Scientist: The target is bacterial aminoacyl carrier protein 1, with this sequence: MTPETRITAVVVRQLKERSITRAIGPGDDLREAGLSSMDMLNLVLAIEAEFDLTIPESGITPANFRCIAAISDLVGALLERT

The starting design is a 66-residue minibinder: PPPTGEERVELRAIAAALEAEIRSLKRERLRAEAEGESEEVPEAIEQQEWAVRRQVVAIARVLAQP

Co-folded model of the target and the binder:
């Protein structure tokens, strides 16, 4: 599975926990998806767990977590450097 | 070394306070957006929101140690 597909599955799972069934695309702004402030924190941790990564603090930014595509780019770069 | 039981209680309390700060900053950001402030104001608040979120992530990583 591609990183983007795996990241999408993580996000969709969190949305389902909020009873949000709206489709979400890779460019959709996650701030507008219905995730709580706690969900955004848990998303960082869930991405780390999914890929067995530690995201450097410099990578934990609003730009990198704006949408699924941005997270995919971050993860792809991290995997390439490990 | 991994945190003691007392240290874990303290870290969870700090994380909870920081999570409350994140929620407060989100409210401020949304208010600034609704009031039609320049984009610089809500963008600055969002940067601070994520700065606090980074602190909570660091605590969560410490607490995940056995």
């Amino acid at each position: 599975m591609t990183p983007e597909t795996r990241i999408t599955a993580v996000v969709v799972r969190q949305l389902k926990e909020r009873s949000i069934t709206r489709a979400i695309g890779p460019g959709d702004d996650l701030r507008e998806a219905g995730l709580s402030s706690m969900d955004m924190l848990n998303l960082v941790l869930a991405i780390e767990a999914e890929f067995d990564l530690t995201i450097p603090e410099s990578g934990i930014t609003p730009a990198n977590f704006r949408c699924i595509a941005a997270i995919s780019d971050l993860v792809g770069a991290l995997l390439e450097r490990t | 070394p991994p945190p003691t039981g007392e240290e874990r209680v303290e870290l969870r309390a700090i994380a909870a306070a920081l999570e409350a700060e994140i929620r407060s900053l989100k409210r401020e950001r949304l208010r600034a957006e609704a009031e039609g402030e320049s984009e610089e104001v809500p963008e600055a608040i969002e940067q601070q929101e994520w700065a606090v979120r980074r602190q909570v992530v660091a605590i969560a990583r410490v607490l995940a140690q056995p």

What does the site look like?

Colleague: It is a hydrophobic patch, including target M38, M40, L41, V44, L45, I60, P62 and F65, bordered by S37 and the charged R31, E48, E57 and R66. The binder's second helix lies across it, with W50 at the centre, while the first helix meets the M38 edge. All structures and outcomes here are computed, not measured.

Scientist: With that design as the baseline, what does E19→R do in the first helix?

Colleague: The modelled interface deteriorates. Arginine keeps the glutamate's contact with target M38 and also reaches L41, but among other shifts, binder W50 loses target V44. That loss may outweigh the extra reach, and E19 stays.

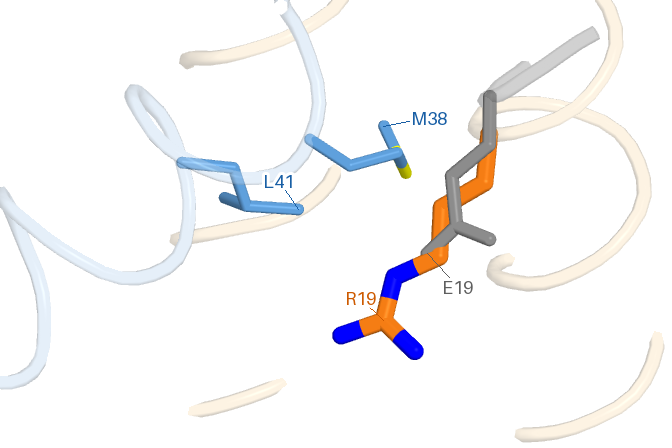
E19→R beside target M38 and L41, with the old side chain gray, the new one orange and target residues blue. The close-ups each come from a single predicted structure, whose polar contacts are dashed; a bond that most other predictions lack is treated as absent in the text.

Scientist: And R54→W, in the second helix?

Colleague: It is predicted to be severely damaging. R54 rests against target E57 and I60 and hydrogen-bonds to the I60 backbone. With tryptophan, no reliable binding arrangement emerges, so it is only an inference that a rigid ring cannot substitute for that long, flexible donor.

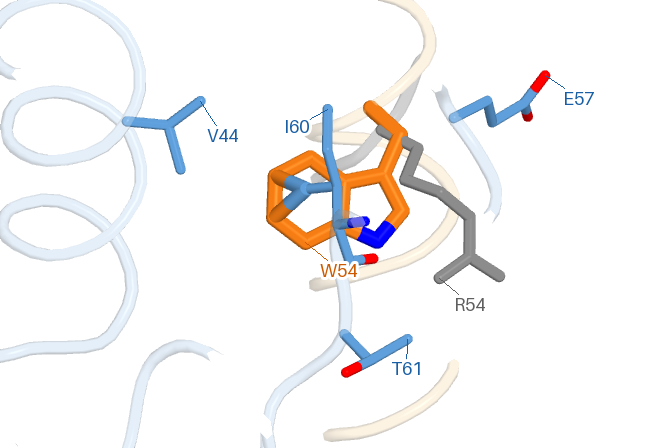
R54→W with target V44, E57, I60 and T61.

Scientist: What about R29→F, in the first helix?

Colleague: It comes out far behind in the prediction. Binder R29 sits near target R31, so removing a positive charge might seem helpful, yet the complex can no longer be modelled with confidence. The contacts do not explain why.

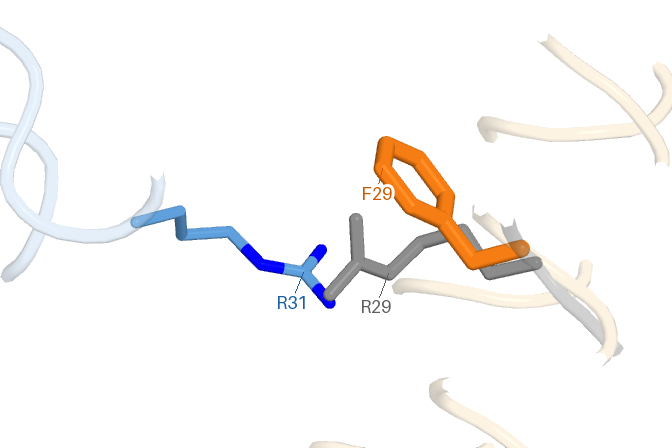
R29→F with target R31.

Scientist: How does E46→Y fare in the second helix?

Colleague: It is predicted to be tolerated, with no gain, so E46 stays. Tyrosine gives up salt bridges to target R31 and R66 but lies against R31 and P62. Binder E43 now pairs with target R31, which may compensate.

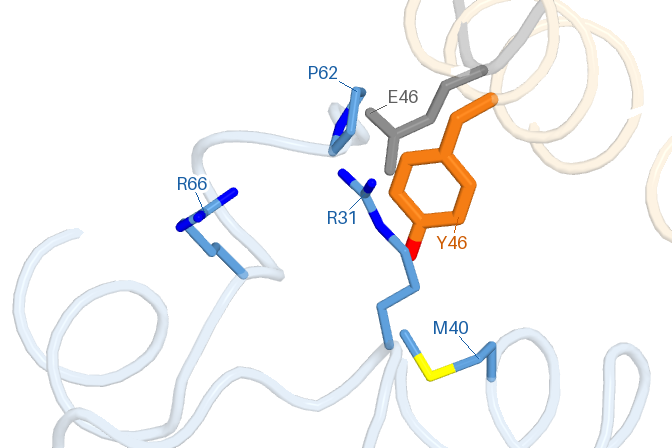
E46→Y with target R31, M40, P62 and R66.

Scientist: Suppose a round combines R23→N in the first helix with R53→I in the second?

Colleague: The modelled interface improves, and both replacements enter the baseline. Position 23 stays peripheral, grazing target M38 instead of S37. Isoleucine keeps target L41 but gives up M40 and the arginine's hydrogen bond to the S37 backbone. Binder I22 gains target M38 and binder E49 bonds to S37, though W50 loses target V44. A branched hydrocarbon plausibly suits L41, but this round cannot separate the replacements.

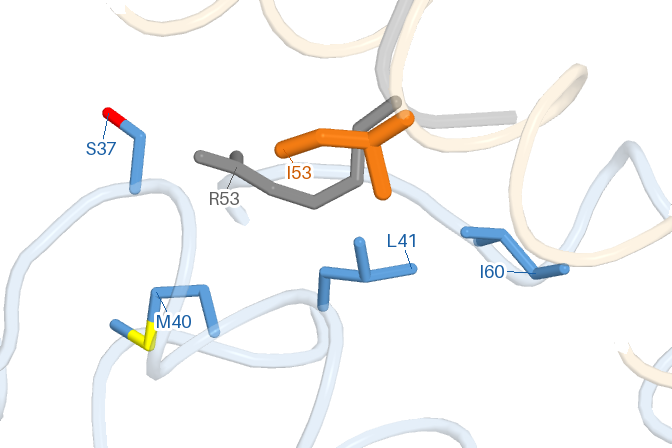
R53→I with target S37, M40, L41 and I60.

Scientist: What happens with R29→I plus E49→D, in the second helix?

Colleague: This is expected to be a much weaker binder. Isoleucine only brushes target R31, against which R29 now rests, while the shorter aspartate still hydrogen-bonds to target S37. Either replacement could be responsible, and neither is kept.

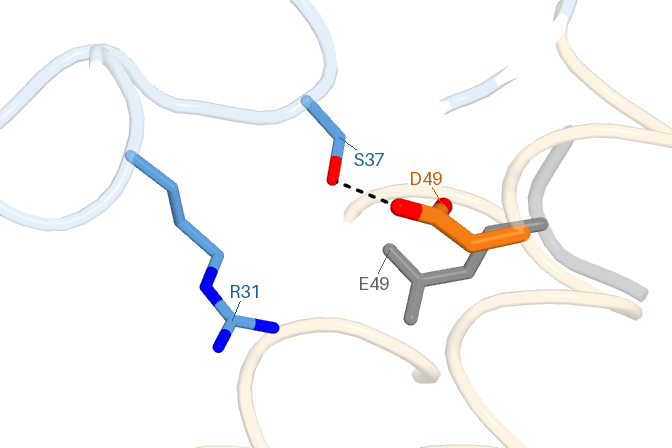
E49→D with target R31 and S37.

Scientist: And R29→T alone?

Colleague: It is predicted to weaken binding. Threonine makes no lasting contact with the target, and binder I22 loses target M38. Arginine's long chain may provide useful contact with target R31 despite their like charges.

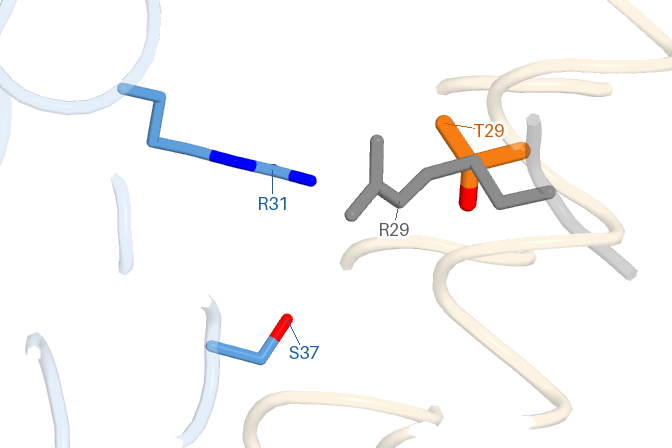
R29→T with target R31 and S37.

Scientist: How about R29→Y with R61→G, near the end of the second helix?

Colleague: The pair comes out behind in the prediction. Tyrosine hardly reaches target R31, and glycine forfeits the salt bridge to target E48 and the hydrogen bond to the I55 backbone. Glycine also tends to destabilize helices, but the blame cannot be assigned to either replacement.

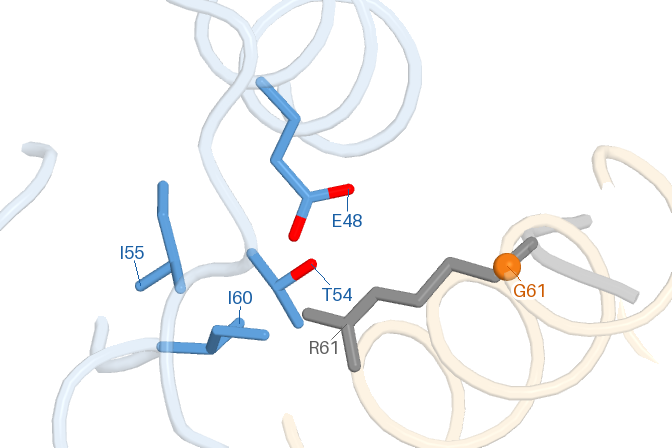
R61→G with target E48, T54, I55 and I60.

Scientist: What does R61→H do?

Colleague: It is predicted to strengthen binding, and joins the baseline. Histidine lies against target E48 and hydrogen-bonds to it, replacing the salt bridge and the I55 backbone bond. Binder W50 regains target V44, binder V57 shifts from target L41 to I60, and binder R29 bonds to target S37, while binder A60 slips from L45. The compact ring may let the helix settle more favorably.

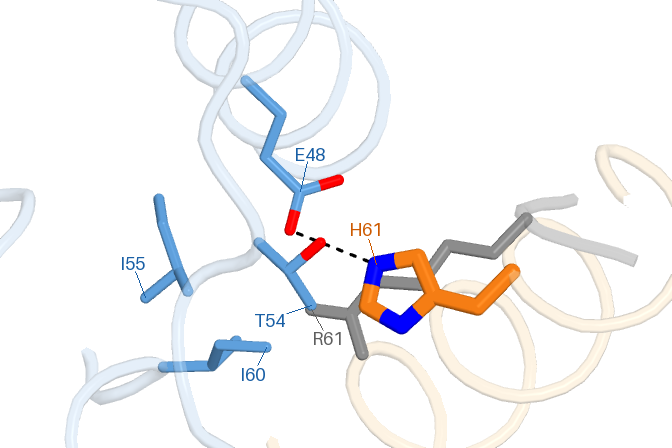
R61→H with target E48, T54, I55 and I60.

Scientist: From there, what about E49→L?

Colleague: The modelled interface deteriorates. Leucine touches target S37 but cannot hydrogen-bond to it as glutamate does. Binder E46 also loses target P62, and W50 loses target V44. The serine probably prefers a polar partner here.

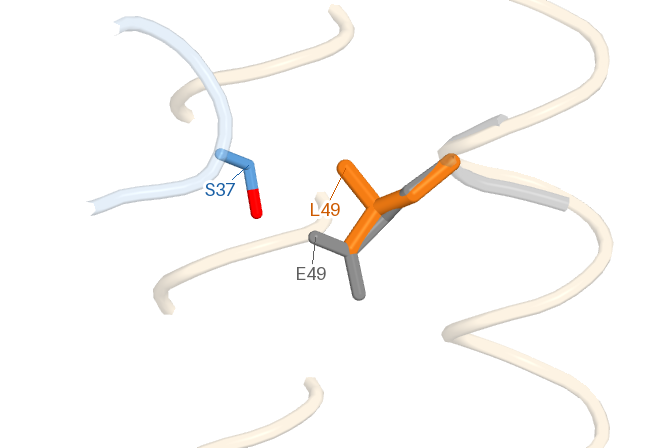
E49→L with target S37.

Scientist: And N23→E?

Colleague: The prediction is essentially unchanged, so N23 stays. The longer glutamate makes fuller contact with target M38, which asparagine only skims, but this brings no evident benefit.

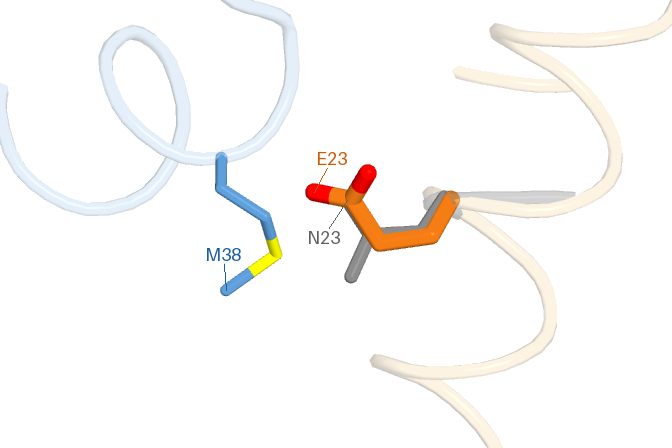
N23→E with target M38.

Scientist: What comes of E19→F?

Colleague: It is predicted to be damaging. Like arginine earlier, phenylalanine keeps target M38 and adds L41, and here binder H61 also gains target T54. These added contacts do not account for the decline.

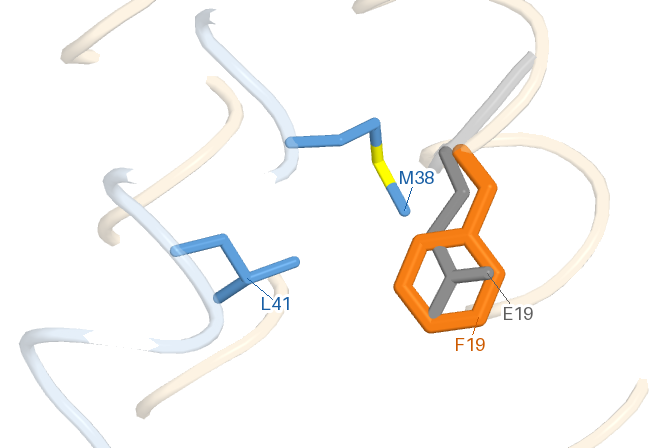
E19→F with target M38 and L41.

Scientist: How do E49→R and V56→T behave together in the second helix?

Colleague: They are predicted to weaken binding greatly. Arginine still hydrogen-bonds to target S37, and threonine still meets L41. However, binder I22, R29 and E33 lose their respective links to target M38, S37 and R31. Charge reversal could be at fault, as could a hydroxyl against leucine.

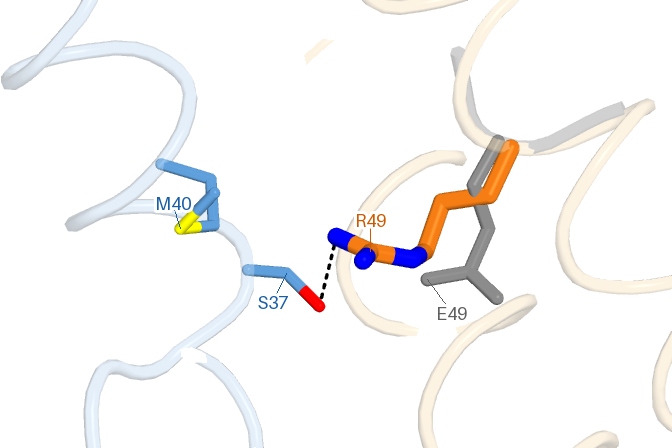
E49→R with target S37 and M40.

Scientist: What about K26→N, in the first helix?

Colleague: The modelled interface improves greatly, making this the baseline. Lysine only grazes target S36 and S37, whereas asparagine nestles against S37 and hydrogen-bonds to both its backbone and its side chain. A short amide that can donate and accept seems well matched to this serine. Binder H61 also gains target T54, although binder E33 loses its salt bridge to target R31.

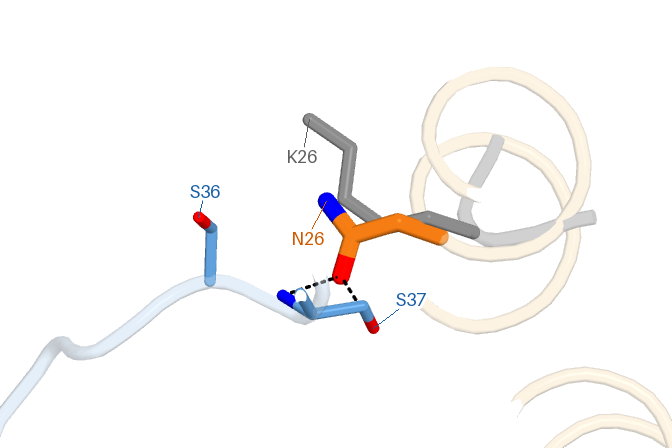
K26→N with target S36 and S37.

Scientist: And N23→R, restoring the starting residue?

Colleague: It comes out level in the prediction, and N23 stays. Arginine meets target M38 more fully, to no apparent effect. This suggests that R53→I drives the earlier paired gain, although the baseline has changed since.

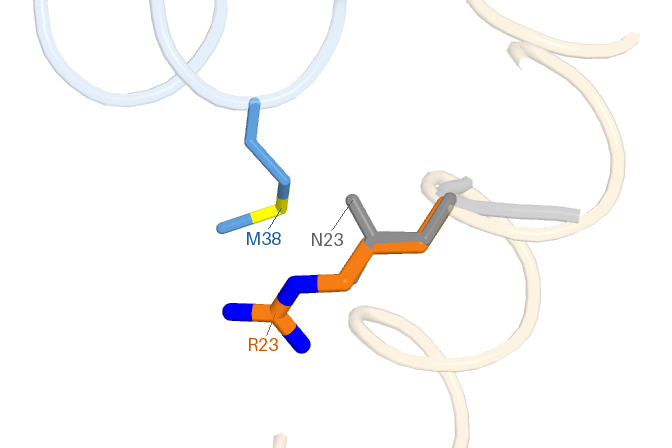
N23→R with target M38.

Scientist: How does E19→K fare?

Colleague: It is predicted to be tolerated, without displacing the baseline. Lysine adds target L41 to the M38 contact, just as arginine and phenylalanine do. Negative charge therefore seems unnecessary; lysine's slimmer tip or the different baseline might explain why it escapes their penalty.

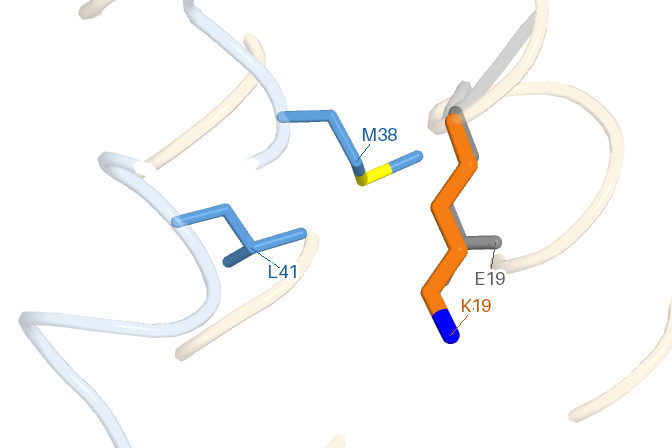
E19→K with target M38 and L41.

Scientist: And A60→V, in the second helix?

Colleague: Predicted binding is about the same, so A60 stays. Valine closes the gap to target L45, which alanine scarcely reaches, but the extra hydrophobic contact seems to add little.

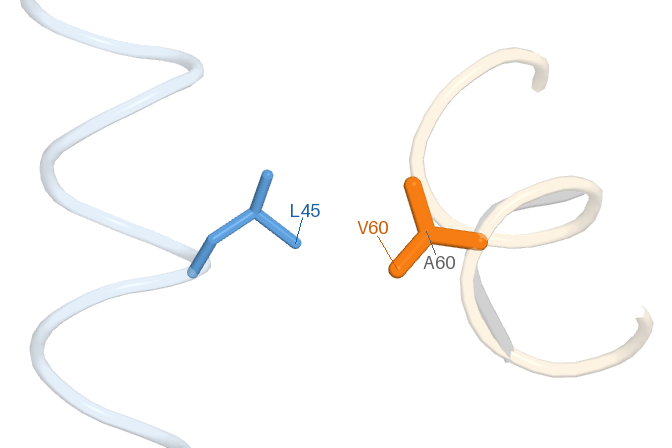
A60→V with target L45.

Scientist: Which design is best overall?

Colleague: The one carrying R23→N, K26→N, R53→I and R61→H. Its interface is modelled with confidence, and it is expected to be a much stronger binder than the start: PPPTGEERVELRAIAAALEAEINSLNRERLRAEAEGESEEVPEAIEQQEWAVIRQVVAIAHVLAQP

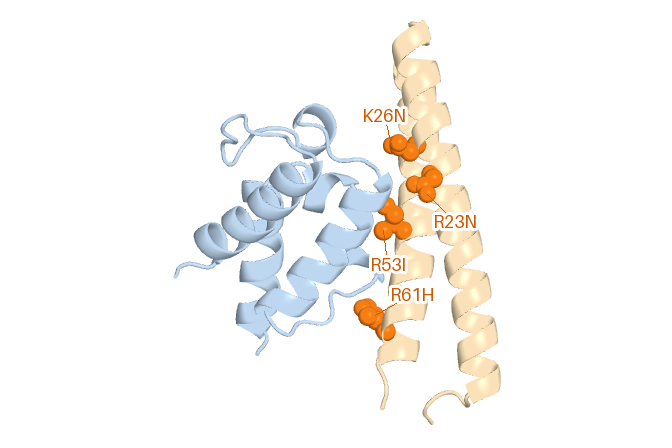
The final complex, with the target pale blue, the binder pale orange and side chains that differ from the start as orange spheres.

Scientist: So what does this target want from a binder?

Colleague: The predictions favor a hydrophobic centre with well-fitted polar groups around it. Binder W50, never replaced here, spans the patch from target M40 to F65, while binder I53, V56 and V57 cover target L41, L45 and I60. Target S37 is best served by asparagine at binder position 26, the largest single gain, alongside glutamate at 49. At the other end, histidine at binder position 61 suits target E48 better than arginine does.

They also favor keeping the binder's arginines at 54, which reaches the target backbone, and at 29, despite the nearby positive charge. They argue against tryptophan at 54, phenylalanine or threonine at 29, leucine at 49, and arginine or phenylalanine at 19. Binder positions 23, 46 and 60 tolerate the replacements tried, and simply touching more of the target is no assurance of stronger predicted binding.